# Side-chain swaps in a minibinder against a MarR-family regulator

The target is a MarR-family transcriptional regulator from Erysipelotrichaceae, possibly one domain of the full protein. The site combines its N-terminal helix with helices near its C-terminus, where leucines and isoleucines lie among charged side chains.

Target sequence: MRDDAGKVINELLVDIFNQILILEERYHRVHGVRLSMTEIHALESIQKSKSKMMRDVAEALRITQGTLTTTINRLSQKGYVLREQDENDRRVYRLRLTDKGEAVMEIHNQFHEAMSERLLLHLQDKEELIDSIAEINEFFKELYEIN

Starting binder, 64 residues: SEFVEEARRLLEAAKSLDPDDQAATLVLVGLALRVKAKKGLVTDDEVEEVARLVRELIRYMERQ

Here is the predicted structure of the unmutated complex.
Amino acid sequence: MRDDAGKVINELLVDIFNQILILEERYHRVHGVRLSMTEIHALESIQKSKSKMMRDVAEALRITQGTLTTTINRLSQKGYVLREQDENDRRVYRLRLTDKGEAVMEIHNQFHEAMSERLLLHLQDKEELIDSIAEINEFFKELYEIN
Amino acid sequence: SEFVEEARRLLEAAKSLDPDDQAATLVLVGLALRVKAKKGLVTDDEVEEVARLVRELIRYMERQ
């Protein structure tokens, strides 16, 4: 049953995640990346997509293809993404990261790897937290999927 | 309680850490609280106190 404690914890987690987002944005800017988090998450979704098709990338981001098209146009103008015509069906275009787009993803992955390593170090020394390992691992899987 | 005192110790010590380690401390305490609450291992009063301590560190970080 939802109760006052459950609401307190949910609001607290939102506050915590906002602090992590602030650190992530700063990490990118310190490393010369001048993209919004929305743009970075689009690059990530393209990188993770097996099909590289607009429809599938938009679905993974839970946005419309029209919204994704706007973001892709800006990323393409900035040199991070290309649309390439499919060899077997000329009506099909697939998205691809340029070298510049891949460089942004390397920086993005470095932030998440560093944060994960710091959390694991703190967990190793905390007996009261060890029984929570499965829940913590599940949280990090979710965090990497939605960043 | 033992969990509340450990959380207090970690969150206070985190004030001396760099921002990345402060954020790691927030995540560890917040997730541990969530797991313990789901298992019925903390009282409502303990939840409120840990939430207060976590928000204190957040406010400290916002002043940096």

The binder engages mainly through its second and third helices. Each design is made from the best one so far, called the working design, and compared with it. All structures and binding outcomes here come from computation, and none has been measured.

## 1. Val27Ile/Gly30Ala

Predicted binding is weaker with Val27Ile/Gly30Ala. In the binder's second helix, Val27 rests against target Ile20 and Leu119, while Gly30 grazes target Leu13 and Ile16. Each swap adds one carbon, which may crowd this hydrophobic surface, but the variant cannot be placed reliably enough to tell. The starting binder remains the working design.

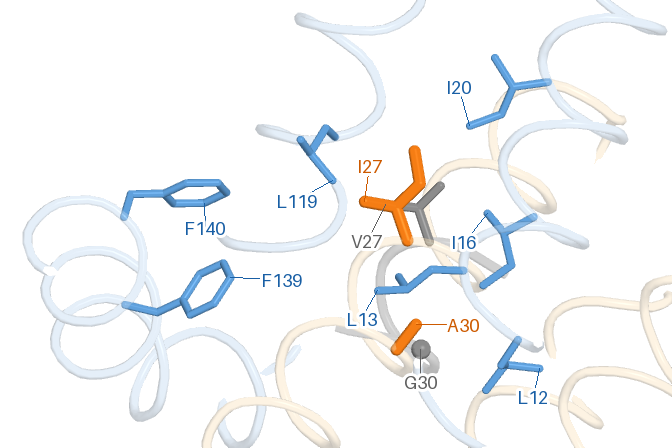
Val27Ile/Gly30Ala near target Leu13, Ile16, Ile20 and Leu119, with old side chains gray, new ones orange and target residues blue. Only one of the repeated predictions is pictured each time, with dashes for its possible hydrogen bonds; some don't hold up in repeat predictions, and the text doesn't count them.

## 2. Glu2Tyr/Lys38Asn

Glu2Tyr/Lys38Asn weakens predicted binding. Binder Glu2, in the first helix, lies near the like charge of target Glu128, and binder Lys38 has no consistent partner. Removing a repulsion would ordinarily help, so these contacts do not explain the result. The variant's position is uncertain, and neither swap is kept.

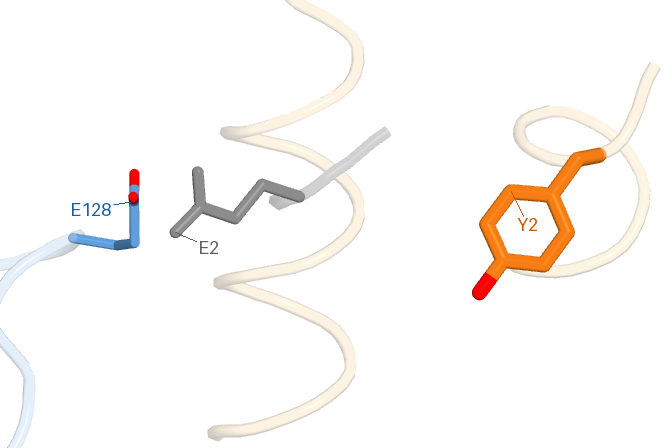
Glu2Tyr near target Glu128, with the variant laid onto the earlier design's pose.

## 3. Pro19Leu/Glu48Tyr

With Pro19Leu/Glu48Tyr, predicted binding is stronger. At the start of the binder's second helix, Pro19 only brushes target Leu23, whereas leucine settles against it. In the third helix, tyrosine covers target Ala5 and Val8, where Glu48 scarcely reached Val8. Binder Asp44 also gains contact with target Arg2 and Ala5. Both swaps plausibly bury more nonpolar surface, and both enter the working design.

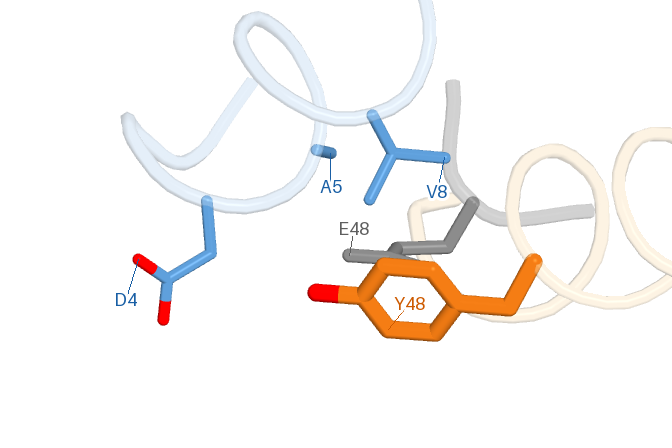
Glu48Tyr beside target Asp4, Ala5 and Val8.

## 4. Ala24Lys/Val42Phe

Predicted binding becomes much weaker with Ala24Lys/Val42Phe. Binder Ala24 sits against target Arg118 and Leu119, and Val42, in a binder loop, lightly touches target Met1. Lysine would bring a positive charge close to the arginine, a possible cause, although the model finds no dependable arrangement and the phenylalanine may share responsibility. The pair is dropped.

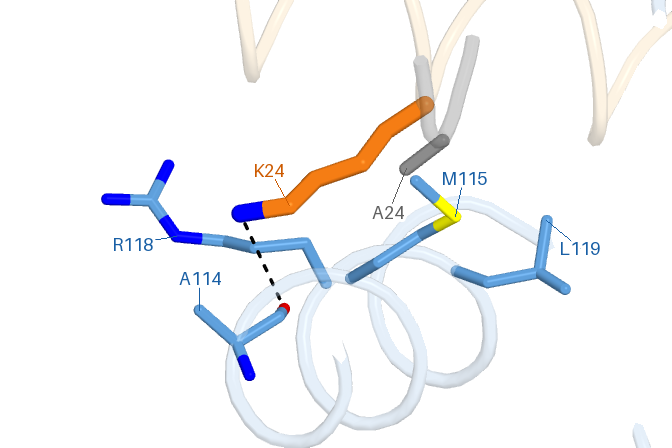
Ala24Lys among target Ala114, Met115, Arg118 and Leu119.

## 5. Leu26Thr/Ile58Gln

Leu26Thr/Ile58Gln leaves predicted binding far weaker. Both binder positions face the target's N-terminal helix, Leu26 at Ile16 and Gln19, and Ile58 at Asp15 and Gln19. Two polar replacements could disrupt this shared patch, but with no trustworthy model of the complex their effects cannot be separated. The working design stands.

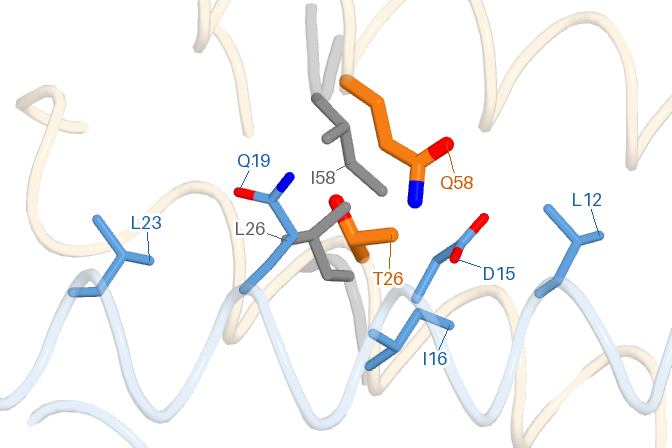
Leu26Thr/Ile58Gln facing target Asp15, Ile16 and Gln19.

## 6. Val54Ile/Ile58Pro

For Val54Ile/Ile58Pro, predicted binding is much weaker. Binder Val54 meets target Leu12 and Ile16, one turn from Ile58 and its contacts with target Asp15 and Gln19. Proline cannot donate a backbone hydrogen bond and probably distorts the third helix, while the larger residue at 54 may add crowding. No reliable pose emerges, and both swaps are discarded.

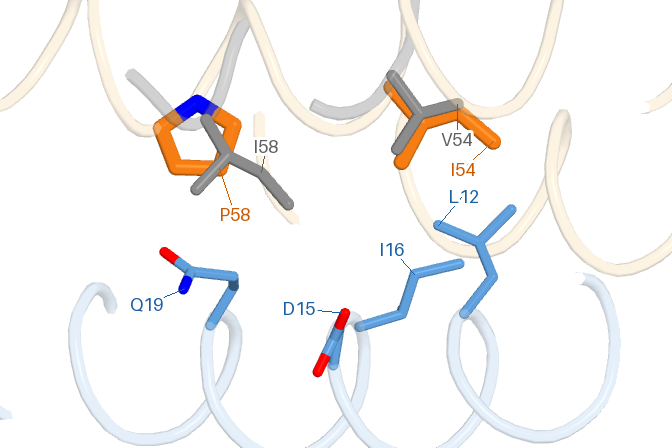
Val54Ile/Ile58Pro along target Leu12, Asp15, Ile16 and Gln19.

## 7. Gln22Glu/Tyr48Arg

Gln22Glu/Tyr48Arg sharply weakens predicted binding. Binder Gln22 has no regular contact with the target, but Tyr48 covers target Ala5 and Val8. A charged arginine, like the original glutamate, may suit that small nonpolar patch less well than an aromatic ring. The bound geometry is unresolved, so this remains an inference, and the working design is unchanged.

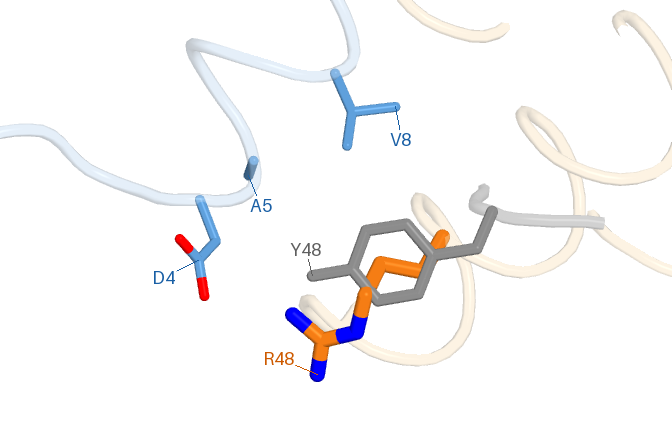
Tyr48Arg beside target Asp4, Ala5 and Val8.

## 8. Gly30Phe/Arg34Met

Predicted binding is weaker for Gly30Phe/Arg34Met. Phenylalanine reaches target Ile9, Leu12, Leu13 and Ile16, far more than the glycine did. Methionine keeps the contact with target Ile136 and adds Phe140, but gives up the arginine's salt bridge to Glu135. Binder Val27 and Leu33 lose target Ile20 and Ile9, respectively, although binder Arg55 gains a salt bridge to target Glu11. The added hydrophobic contact apparently fails to repay the losses, and the pair is rejected.

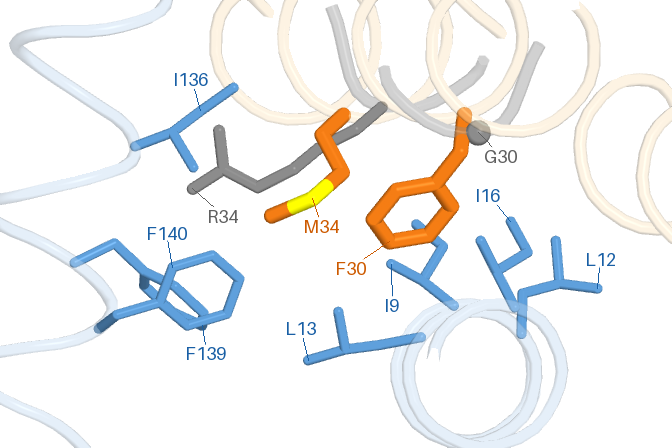
Gly30Phe/Arg34Met among target Ile9, Leu12, Leu13, Ile16, Ile136 and Phe140.

## 9. Leu28Glu/Leu41Glu

Leu28Glu/Leu41Glu makes predicted binding much stronger. Binder Leu28 lay against target His122 and Leu123; glutamate stays against the histidine and adds a hydrogen bond that leucine cannot form. Binder loop position 41 has no lasting target contact in either form, and Asp44 loses target Arg2. The hydrogen bond is the most visible explanation, though an indirect contribution from Glu41 is possible. Both swaps are carried forward.

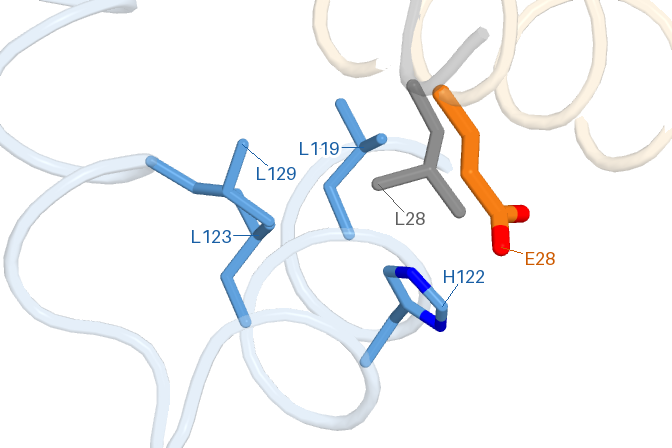
Leu28Glu near target Leu119, His122, Leu123 and Leu129.

## 10. Leu26Ala/Ala32Glu

Stronger predicted binding follows Leu26Ala/Ala32Glu. Binder Ala26 keeps target Ile16 but releases Gln19, while Glu32 lies against target Leu129, which alanine only skimmed. Binder Asp21 gains a hydrogen bond to target His122, and binder Leu31 and Ile58 reach target Leu123 and Ile16, respectively. Binder Leu19 and Ala51 lose target Arg26 and Leu12. These scattered changes suggest that the helices reseat slightly, and the variant becomes the working design.

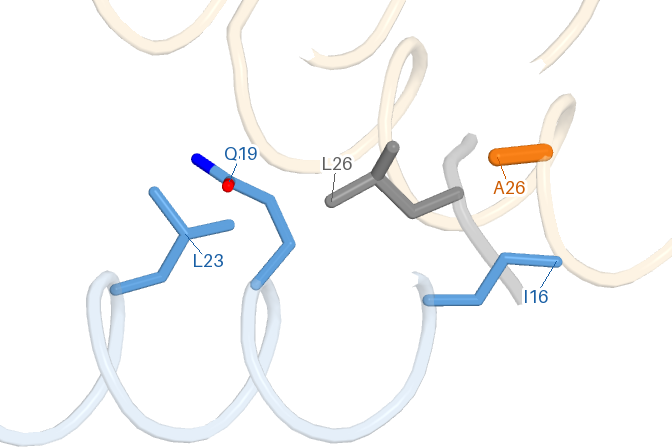
Leu26Ala beside target Ile16, Gln19 and Leu23.

## 11. Ala24Tyr/Ala37Val

With Ala24Tyr/Ala37Val, predicted binding is weaker. Binder Ala24 now rests on target His122, whereas tyrosine meets target Leu23, Met115 and Arg118. Valine loses the faint contact of Ala37 with target Ile9. Binder Asp18 loses its salt bridge to target Arg118, Leu19 leaves target Leu23, and Asp20 pairs with target Arg26. The ring seems to displace this end of the binder, and neither swap is retained.

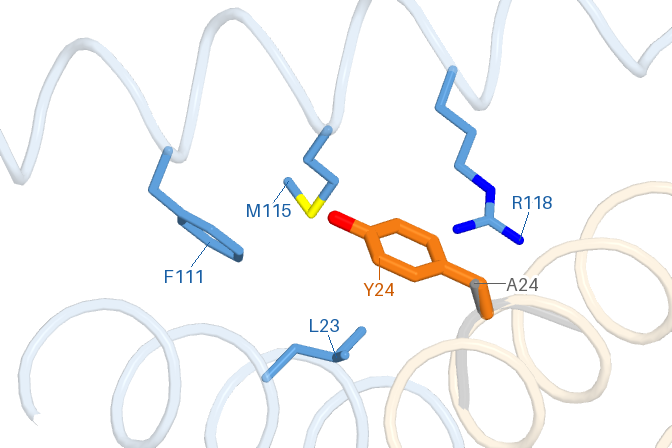
Ala24Tyr near target Leu23, Met115 and Arg118, with the old binder laid onto the new pose.

## 12. Ala24Leu/Glu62Met

Ala24Leu/Glu62Met leaves predicted binding about the same. Leucine keeps the alanine's contact with target His122 and adds Met115, Arg118 and Leu119. Binder position 62 remains marginal to target Gln19. Binder Asp20 gains a salt bridge to target Arg118, but Asp21 no longer leans on that arginine and Leu31 loses target Leu129. Gains and losses may cancel, and the working design stays as it is.

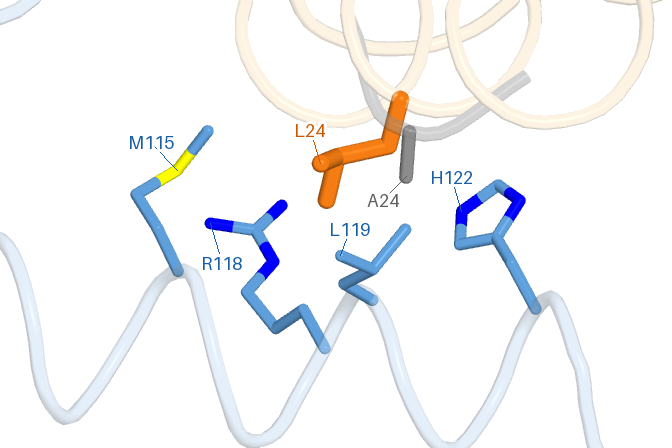
Ala24Leu among target Met115, Arg118, Leu119 and His122.

## 13. Asp18Ala/Glu62Phe

Predicted binding is far weaker with Asp18Ala/Glu62Phe. Alanine removes the salt bridge between the binder's loop and target Arg118, although binder Asp20 forms one instead. Where Glu62 grazed target Gln19, phenylalanine contacts Gln19 and Ile22, and its backbone hydrogen-bonds to Arg26. The loss of Asp18 is a plausible cause, but the contacts do not clearly account for so large a change. The pair is set aside.

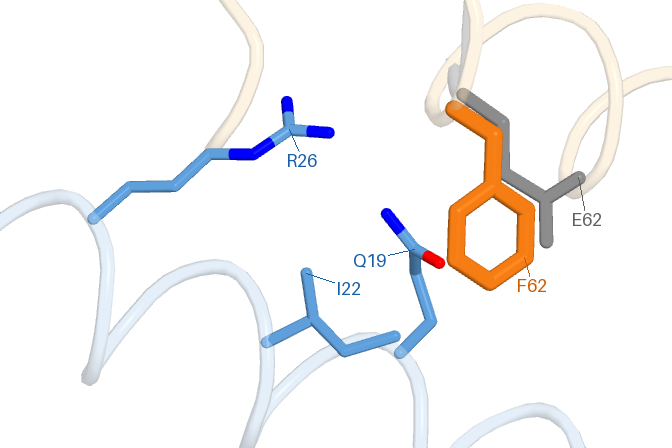
Glu62Phe beside target Gln19, Ile22 and Arg26.

## 14. Ala24His/Glu28Arg

Ala24His/Glu28Arg gives much weaker predicted binding. In the working design, binder Glu28 hydrogen-bonds to target His122, touches Leu123 and forms a salt bridge with Lys126. Arginine retains only a simple contact with His122 and may be repelled by the lysine. Binder position 24 moves from His122 to target Leu23, Met115 and Arg118, and Asp18 loses its salt bridge, as in design 11. Either swap could be costly, and neither is adopted.

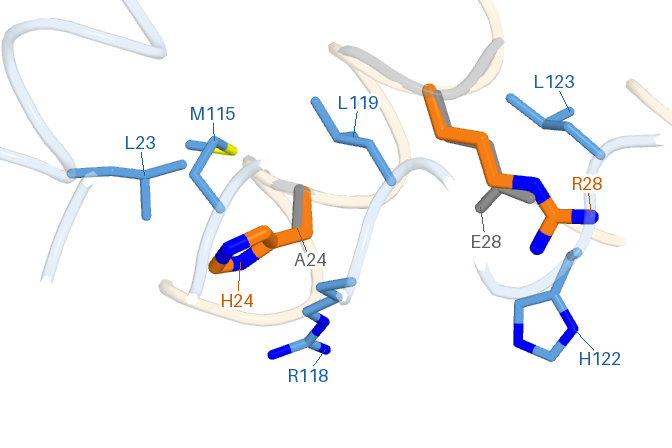
Ala24His/Glu28Arg near target Leu23, Met115, Arg118 and His122, with the old binder laid onto the new pose.

## 15. Leu19Tyr/Lys38Tyr

For Leu19Tyr/Lys38Tyr, predicted binding is far weaker. Binder Tyr19 keeps target Leu23, reaches Arg26 and hydrogen-bonds to Gln19. Binder Lys38, by now paired with target Glu135, becomes a ring against target Ile136 and Phe139. Binder Arg34 also loses its bridge to Glu135, and Leu31 leaves target Leu123 and Leu129. Losing both charge pairs probably outweighs the aromatic contacts, and the swaps are not kept.

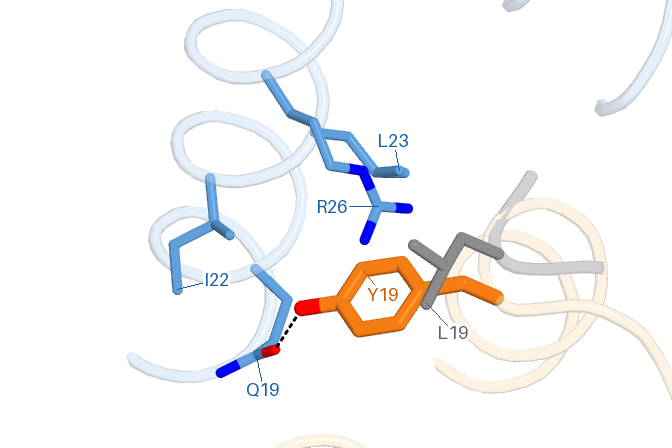
Leu19Tyr beside target Gln19, Ile22, Leu23 and Arg26.

## 16. Asp20Leu/Leu53Tyr

Predicted binding is essentially unchanged by Asp20Leu/Leu53Tyr. Binder Asp20 touches target Met115 and Arg118; leucine keeps Arg118 and trades Met115 for Phe111 and Ala114. Binder position 53 stays off the interface. New hydrogen bonds, from binder Arg34 to target Ser132 and from the binder's Gln64 backbone to target Arg26, bring no evident benefit. Position 20 appears tolerant, and the working design remains.

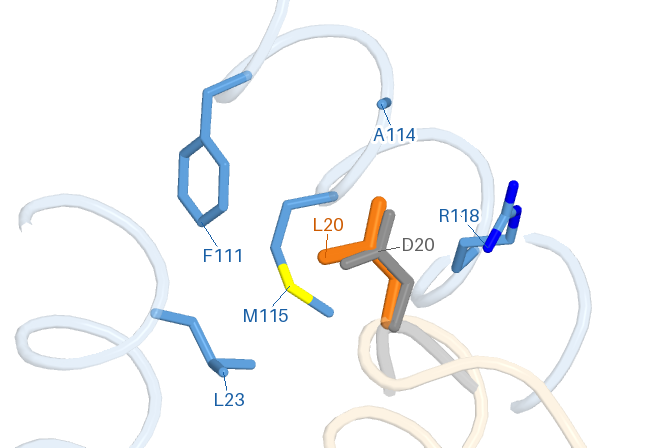
Asp20Leu near target Phe111, Ala114, Met115 and Arg118.

## 17. Leu31Phe/Arg34Phe

Leu31Phe/Arg34Phe greatly weakens predicted binding. Binder Leu31 fits among target Leu123, Leu129 and Ile136, whereas phenylalanine keeps only Ile136 and turns to Ile16, Ile20 and Leu119. Phe34 touches target Ile9 and Leu13, giving up Ile136 and the Glu135 salt bridge. Binder Asp18 and Leu19 also lose their partners, suggesting that the rings shift the whole second helix. Both swaps are discarded.

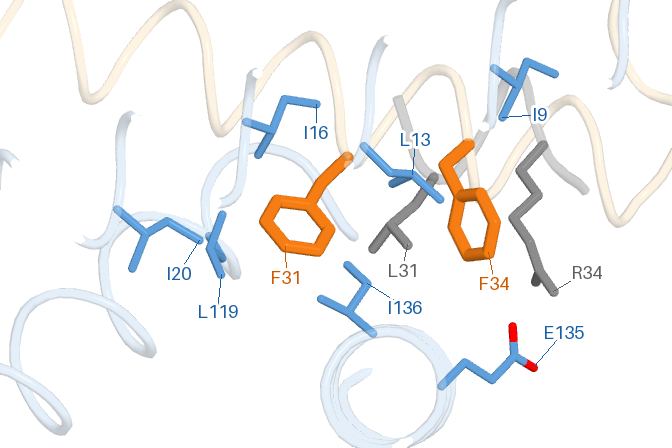
Leu31Phe/Arg34Phe among target Ile9, Leu13, Ile16, Ile20, Leu119, Glu135 and Ile136.

## What the predictions favor

The best binder is design 10, carrying Pro19Leu/Leu26Ala/Leu28Glu/Ala32Glu/Leu41Glu/Glu48Tyr. Its predicted binding is much stronger than that of the starting binder, and its interface is modelled with confidence.

Final sequence: SEFVEEARRLLEAAKSLDLDDQAATAVEVGLELRVKAKKGEVTDDEVYEVARLVRELIRYMERQ

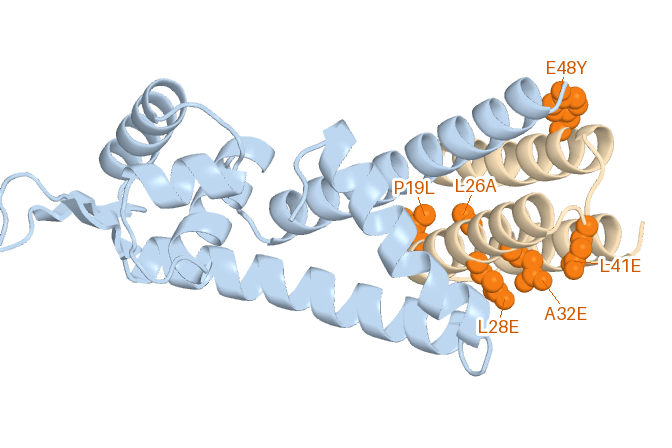
The final complex, with the target pale blue, the binder pale orange and side chains that differ from the start as orange spheres.

Because every swap was tested with a partner, individual preferences are inferences. The predictions favor compact nonpolar side chains at the center: binder Ala26, Val27 and Leu31 against target Ile16, Leu119 and the Leu123/Leu129/Ile136 cluster, respectively, with glycine left at 30. Binder Val47, Tyr48, Val54 and Ile58 follow the target's N-terminal helix from Ala5 to Gln19, and binder Leu19 covers target Leu23.

Around this core, the predictions favor complementary charges. Acidic binder residues 18 and 21 meet target Arg118, and binder Glu28, part of the largest gain, engages target His122 and Lys126. Basic binder residues 34 and 38 pair with target Glu135, 39 with Glu128, and 55 with Asp15.

Alanine or leucine appears acceptable at binder position 24. The changes to avoid are rings at 24, 30 or 31, positive charges at 24, 28 or 48, glutamine or proline at 58, and hydrophobic replacements for the residues that pair with target Glu135 or for binder Asp18. On this target, extra contact alone is a poor guide to predicted binding, especially when it costs a salt bridge.